# Interface replacements in a nanobody against an SRPBCC domain-containing protein

The starting design was a 122-residue nanobody, modelled against an SRPBCC domain-containing protein from Pseudomonadota and held there mainly by CDR3.

Target: MANNNSFTITHEFHAPVESVFEAWTSTEQLKQWFAPGNFSVIFTKADIKAGGESHYCIASEHGLKVWYKLFYKDFIAPAKLSFTQVYSNENGGIEPHPMIKNFPVEIFTTVMLDEKEGKTTVNLTWEPMNANAEQVTCFIDETFELSQEWGGMFAQLEAFLANS

Starting nanobody: QVQLQESGGGLVQAGGSLRLSCAASGTISIIFLSGWYRQAPGKERELVASINFDGIIKYADSVKGRFTISRDNAKNTVYLQMNSLKPEDTAVYYCAVIVLKPSPLGLERAYWGQGTQVTVSS

Here is the predicted structure of the unmutated complex.
């Protein structure tokens, strides 16, 4: 089953696949859309290529931050990007989510892009990795919130692409 | 979930006053920011006034000296006193709050009211 313990969301963008792929792989473009709407994106490292890594946070104006590391796996332009995501601290250490007890620390993300008739469909999957039963349960319990957050971020990406 | 209920809008002649209220209900944790925004026809939504957790207030330049934001923390309610109203203040006024809400992608969330119409006639 594609959704046993994973989250999947699909969105169609009114843009060619190369533009959508670049929005996922350009640091300057990620800063425009790659956080929930009341957060900004701050990179300390961005090496967006197969085998590279990024370290960044999303930050609110009130000083709340969530830190991440991404370890890029597949980098198949313009059709596929995948990476392992971990929650981290500002020094680059791997840590649990700062406030959601038992949320999985390690998430494998796959972004598949397919263009038809000048429009690009993105299929995004989040899959908890190395997670115990309590962590998987916590992940499943958060899938409604994940759908709301990713839906909002995709709307931001669509707005960004329309204005680029 | 947080629900916001605005009230106090209406039709008023230029030079008049209105007081808007925004009552927050539901499961409410820490509110970091409460604010009023407005959107006139054909224009983008703009900040009118905000008050943060520490009581620091911001106003749009166009309303300074005429509008006053205040709050009653016991009632989870924020107010906008609007004096010396002008036709250009005509808009739908929206209440918004930013609350602590841990999630996989963030730690806070904005909630918006449905809006209340303010119409200022000349």
């Amino acid at each position: 089953m594609a959704n046993n313990n994973s989250f999947t969301i699909t969105h169609e963008f009114h843009a060619p696949v190369e533009s959508v792929f670049e929005a996922w792989t350009s640091t300057e473009q990620l800063k425009q859309w790659f956080a929930p709407g009341n957060f900004s994106v701050i990179f300390t490292k961005a090496d967006i290529k197969a085998g590279g890594e990024s370290h960044y946070c999303i930050a609110s104006e009130h000083g709340l931050k969530v830190w991440y590391k991404l370890f890029y796996k597949d980098f198949i332009a313009p059709a596929k990007l995948s990476f392992t995501q971990v929650y981290s601290n500002e020094n680059g250490g791997i840590e649990p989510h700062p406030m959601i007890k038992n949320f999985p620390v390690e998430i494998f993300t796959t972004v598949m892009l397919d263009e038809k008739e000048g429009k690009t469909t993105v299929n995004l999957t989040w899959e908890p990795m190395n997670a115990n039963a309590e962590q998987v349960t916590c992940f499943i319990d958060e899938t409604f919130e994940l759908s709301q957050e990713w839906g909002g971020m995709f709307a931001q990406l669509e707005a960004f692409l329309a204005n680029s | 979930q947080v629900q916001l209920q605005e009230s106090g809008g209406g039709l008023v002649q230029a030079g008049g006053s209105l007081r808007l209220s925004c009552a927050a209900s539901g499961t409410i944790s820490i509110i970091f920011l409460s604010g009023w925004y407005r959107q006139a026809p054909g224009k983008e939504r703009e900040l009118v006034a905000s008050i943060n957790f520490d009581g620091i207030i911001k106003y749009a330049d166009s309303v300074k000296g005429r509008f006053t934001i205040s709050r009653d923390n016991a009632k989870n309610t924020v107010y906008l006193q609007m004096n010396s109203l002008k036709p250009e203040d005509t808009a739908v006024y929206y209440c918004a709050v930013i609350v602590l809400k841990p999630s996989p992608l963030g730690l806070e969330r904005a909630y918006w009211g449905q809006g209340t119409q303010v119409t200022v006639s000349s």

Numbering is sequential along each chain, without an antibody scheme. At the tip of CDR3, P104 and L105 lay between target W126 and the helix bearing E149, while E108 and F32 of CDR1 met the target loop around H62. All structures were computed, and every binding outcome is a prediction drawn from a modelled interface, not a measurement. Each round altered the best design so far, called the parent sequence.

Round 1. P102->E/L105->I/G106->D/E108->F altered, among other contacts, the packing of L105 against target W126 and W150 and the hydrogen bonds from E108 to target S60 and H62. Predicted binding went down. No reliable pose emerged, although the added acids may have been repelled near target E149.

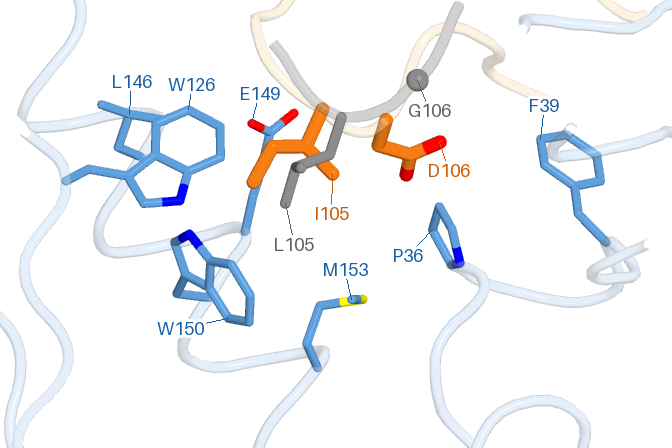
L105->I/G106->D near target W126, E149 and W150, with old side chains gray, new ones orange and target residues blue. Here and below, any dashes link polar atoms that lie close in one sampled model; some don't hold up in repeat predictions, and the text doesn't count them.

Round 2. I98->V/S103->F/L105->P/G106->N included both residues that hydrogen-bonded to target E149, S103 and L105. The variant was predicted to bind far more weakly than the parent sequence. It could not be placed confidently, but phenylalanine lacks a hydroxyl and proline a backbone NH, so both bonds were plausibly lost.

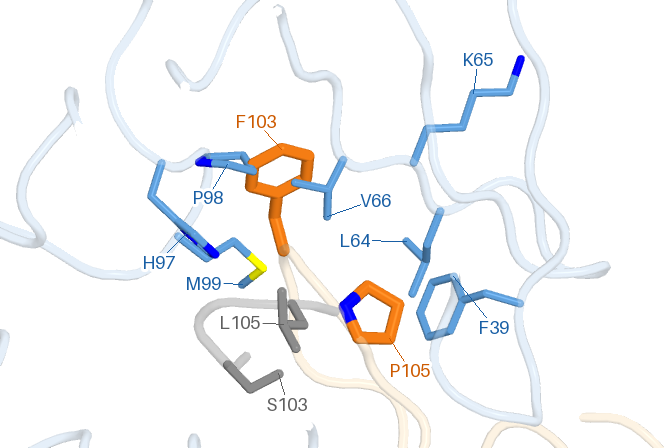
L105->P/S103->F laid onto the parent pose, near target F39, V66 and H97.

Round 3. K101->H/P102->W replaced a lysine that grazed target E145 and a proline resting on target M99. This binder was expected to hold the target less tightly than the parent sequence. Its position was uncertain, so contacts offered no explanation.

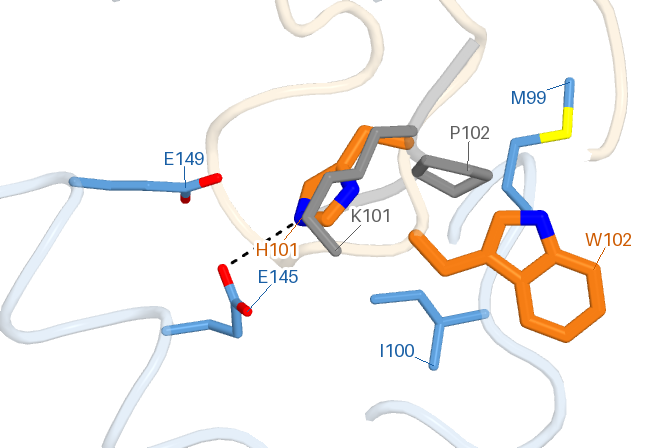
P102->W/K101->H beside target M99, I100 and E145.

Round 4. S103->T/L105->F/G106->P/L107->G changed the loop tip, where L105 met target W126 and W150, G106 made little contact, and L107 lay against target L64, V66, P98 and M99. The complex was predicted to be tighter, and this variant became the parent sequence. F105 additionally reached target M153, T103 packed against target E145, and P106 covered target F39, I58 and V66, while G107 gave up most of the leucine's contacts. Fuller hydrophobic packing and a stiffer loop may have helped, although no replacement was tested alone.

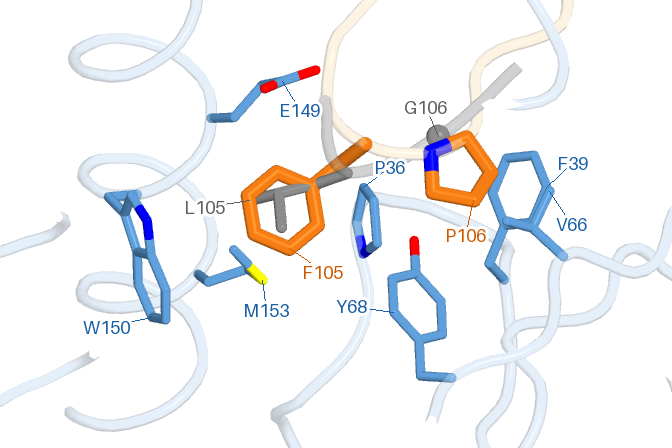
L105->F/G106->P among target F39, V66, W150 and M153.

Round 5. P104->M/F105->L replaced the proline seated against target F103 and L146 and the ring beside target W126 and W150. Computed binding fell sharply. No dependable pose was found; flexible side chains may have substituted poorly for the two rings.

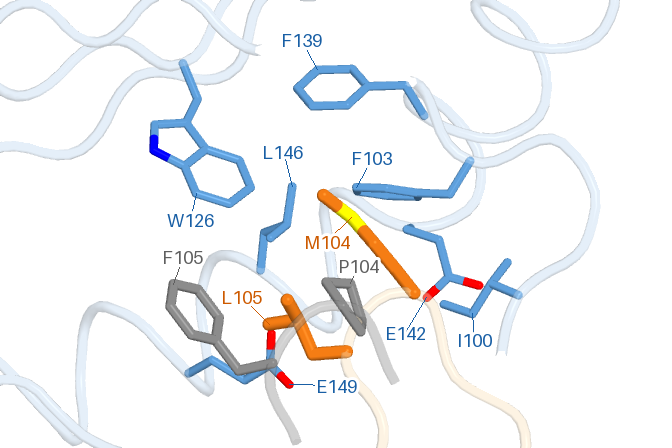
P104->M/F105->L superimposed on the parent pose, with target F103, W126 and L146.

Round 6. L33->F/I98->V/T103->V/G107->H involved two neighbours of target H62, a threonine whose backbone bonded to target H97, and a glycine skimming target F39. Against the parent sequence, the variant was modelled as the weaker binder. The pose shifted: V103 met target I100, F103 and L146, and H107 hydrogen-bonded to target E149. These gains apparently did not offset the lost backbone bonds to target H97.

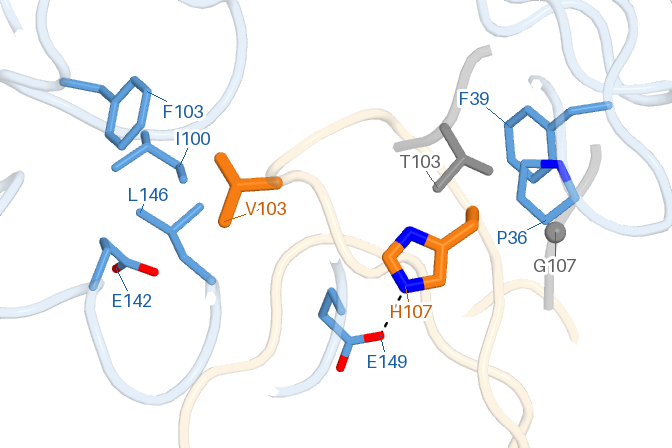
T103->V/G107->H near target F103, L146 and E149, with the parent laid onto the new pose.

Round 7. L33->A/L100->I/P102->L/P106->S chiefly affected the packing of L100 against target L64 and M99 and of P106 against target F39, I58 and V66. The binder was expected to attach much less strongly. Its placement was unresolved, but removing two prolines may have loosened CDR3.

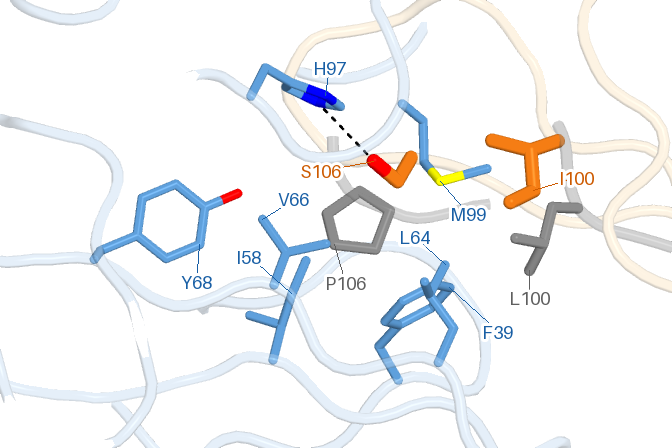
P106->S/L100->I near target F39, I58, L64 and M99.

Round 8. P104->R/F105->H replaced the pair that contacted target F103, L146, W126 and W150. The predicted complex was far looser than with the parent sequence. No convincing pose remained, and these largely nonpolar surroundings probably disfavoured charged or polar side chains.

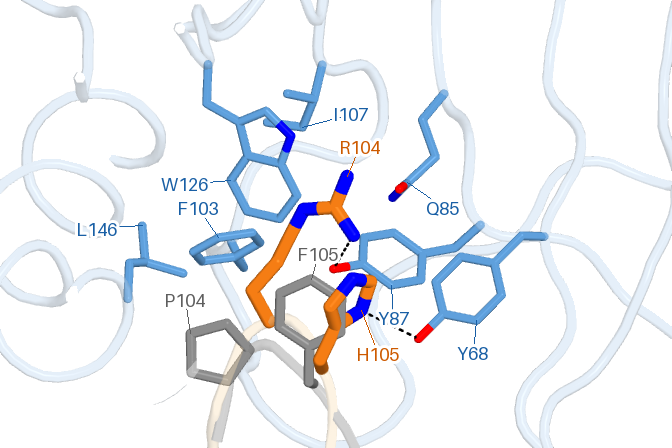
P104->R/F105->H among target Y68, Y87, F103 and W126.

Round 9. F32->Y/P106->R changed the ring lying on target H62, G63 and L64 and the proline on target F39, I58 and V66. Predicted binding dropped steeply. The model gave no trustworthy placement, though arginine seemed a poor match for that hydrophobic patch.

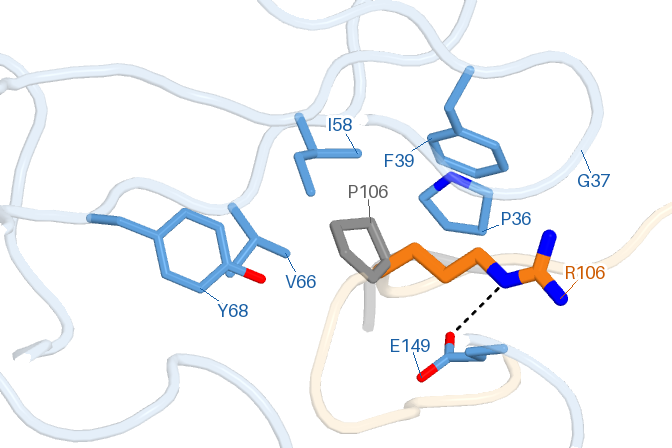
P106->R beside target F39, I58 and V66.

Round 10. I98->V/A110->L replaced an isoleucine touching target H62 and an alanine with no stable target contact. The variant was predicted to bind more tightly and became the new parent sequence. V98 still touched target H62, and L110 made no lasting contact. Elsewhere, T103 gained a hydrogen bond to target E149, L33 met target H62 and P102 met target M99, while P104 and P106 lost some packing. The replaced residues' own contacts did not explain the gain, which may have reflected a repositioned loop.

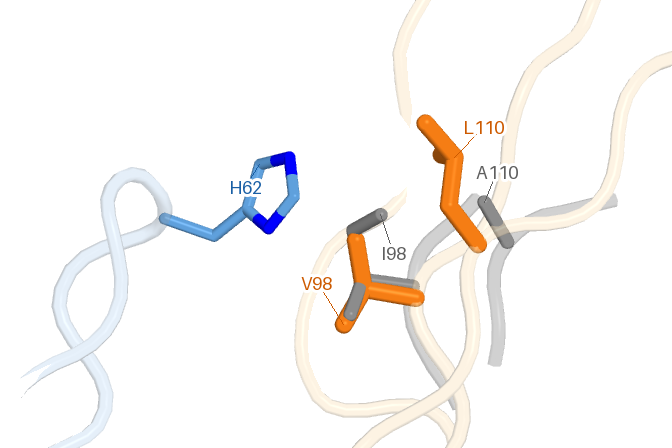
I98->V/A110->L with target H62.

Round 11. F32->T/L33->T/P104->Y/E108->H altered three residues holding the target loop around H62, together with the proline whose backbone bonded to target Y87 and H97. Much weaker binding was expected than for the parent sequence. With no reliable pose, the cause could not be assigned.

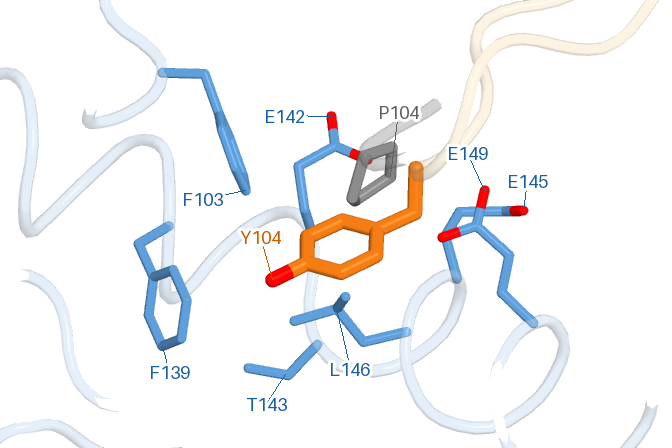
P104->Y laid onto the parent pose, near target F103, E142 and L146.

Round 12. K101->R/P104->A/P106->G/L110->P replaced two peripheral residues and the prolines packed against the target helix (P104) and target V66 and H97 to M99 (P106). The complex was computed to be far looser. R101 formed a salt bridge with target E145, but A104 lost the helix packing, G106 made only glancing contact, and F105 lost its backbone bond to target E149. The prolines' shape and rigidity probably mattered more than the added charge pair.

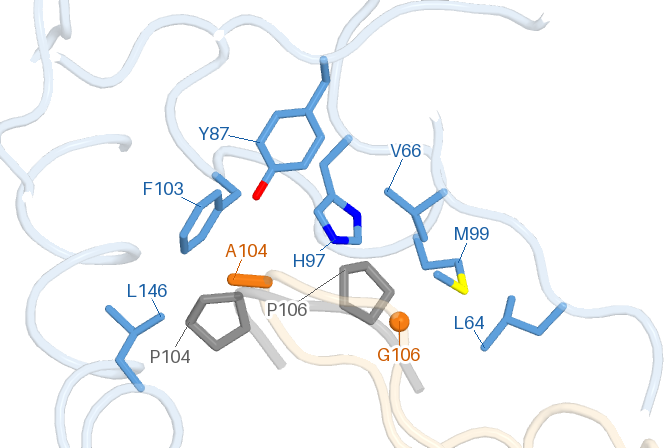
P104->A/P106->G near target V66, Y87, M99 and F103.

Round 13. F32->R/L33->I/L100->I/L110->R changed the noncontacting L110 and three side chains that together covered target H62 to L64 and M99. Modelled binding declined greatly. The pose was indeterminate; poorer hydrophobic cover of target L64 was one possible cause.

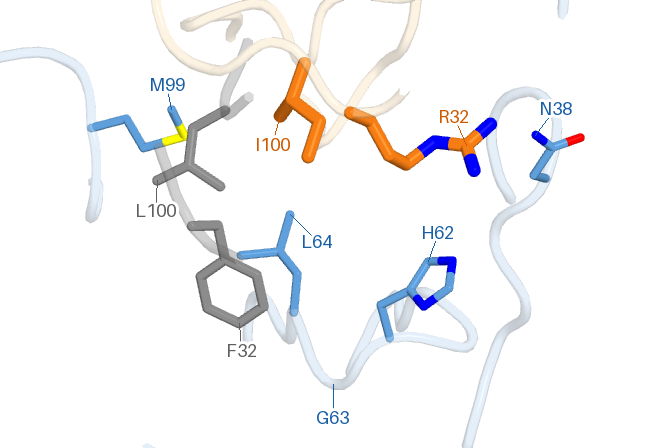
L100->I/F32->R beside target H62, L64 and M99.

Round 14. F32->Y/K101->R replaced the ring on target G63 and L64 and a lysine brushing target M99. The variant was predicted to bind more weakly than the parent sequence. Y32 added hydrogen bonds to the backbone of target G63 and L64, but T103 and P104 lost theirs to target E149 and Y87, respectively. Bonds at the edge may have been worth less than those at the loop tip.

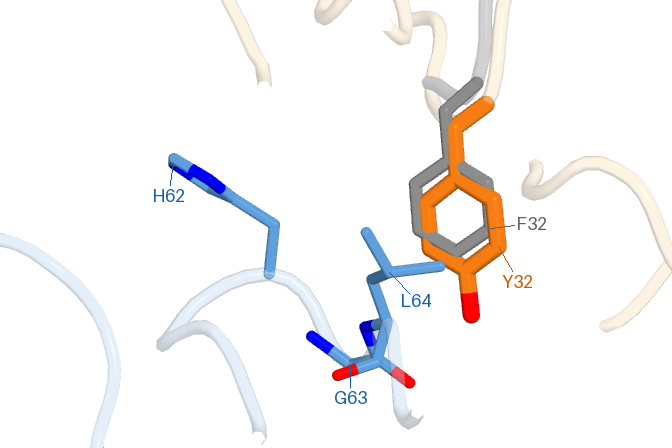
F32->Y against target H62, G63 and L64.

Round 15. F32->R/F105->Y/G107->D/L110->I included the phenylalanines on target G63 and L64 (F32) and target W126, W150 and M153 (F105). The binder was expected to grip far less tightly. Y105 kept its packing and hydrogen-bonded to target Q85, whereas R32 and D107 scarcely reached the target and E108 lost its bond to target H62. The damage may therefore have arisen away from the tyrosine.

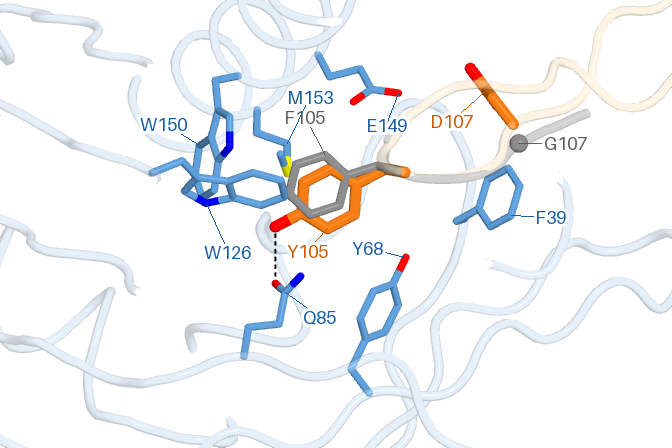
F105->Y/G107->D among target F39, Q85, W126 and W150.

Round 16. T103->Y/G107->V replaced the threonine bonded to target H97 and E149 and a glycine lightly touching target F39, L64 and M99. A much looser complex was predicted. Y103 lay against target F103, C138 and E142, and V107 against target E149, while P104 lost its bond to target H97. The added bulk probably displaced CDR3 from that target loop.

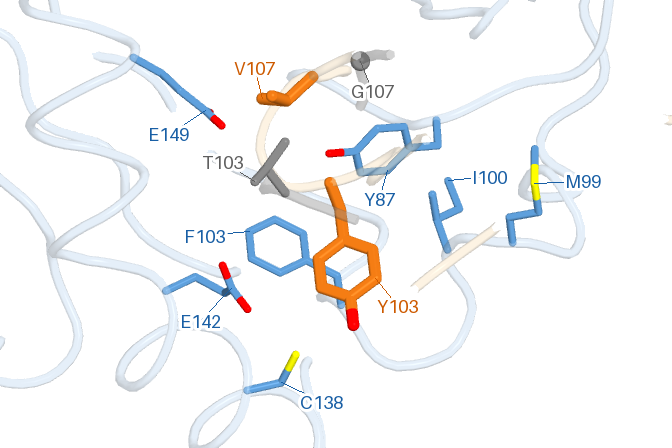
T103->Y/G107->V near target F103, C138, E142 and E149.

Round 17. F32->L/V98->Q/P104->L/P106->F changed two contacts with target H62 to L64 and the prolines against target L146 and V66. Predicted binding went down substantially. F106 packed broadly and Q98 hydrogen-bonded to target H62, but T103 lost its bond to target H97 and E108 its bonds to target S60 and H62. The larger side chains may have gained packing at the expense of these polar anchors.

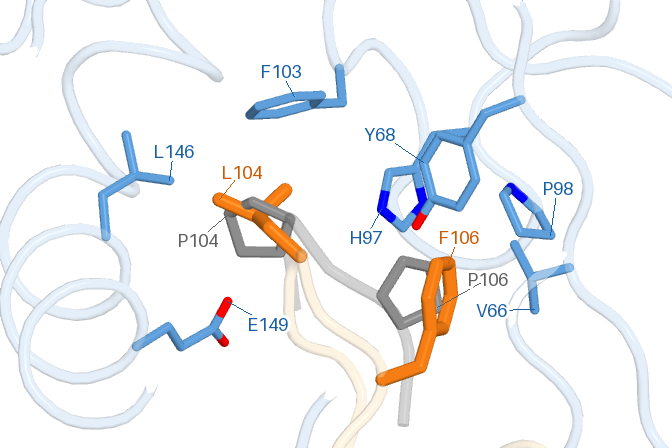
P104->L/P106->F among target V66, H97, F103 and L146.

The best design came from round 10 and carried I98->V/S103->T/L105->F/G106->P/L107->G/A110->L. It was predicted to bind far better than the starting design, with moderate confidence in the modelled interface.

Final nanobody: QVQLQESGGGLVQAGGSLRLSCAASGTISIIFLSGWYRQAPGKERELVASINFDGIIKYADSVKGRFTISRDNAKNTVYLQMNSLKPEDTAVYYCAVVVLKPTPFPGERLYWGQGTQVTVSS

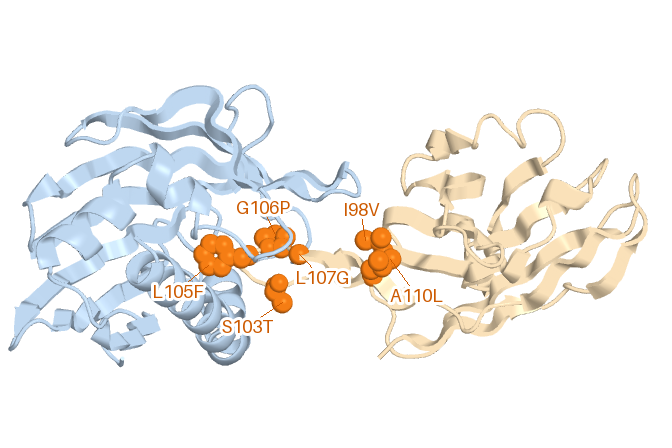
The final complex, with the target pale blue, the nanobody pale orange and side chains differing from the start as orange spheres.

Because replacements always came in groups, preferences at single positions remained inferences. The predictions favoured a compact, stiff CDR3 tip: a small hydroxyl-bearing T103 bonding to target H97 and E149, P104 against target F103 and L146, aromatic F105 among target W126, W150 and M153, P106 over target V66, and glycine at 107. Around it, they favoured E108 bonding to target S60 and H62, with nonpolar F32, L33, V98 and L100 covering target H62 to L64. They disfavoured variants that removed either tip proline, enlarged binder positions 103 or 107, put charge on the hydrophobic patches, or traded the established hydrogen bonds for new contacts.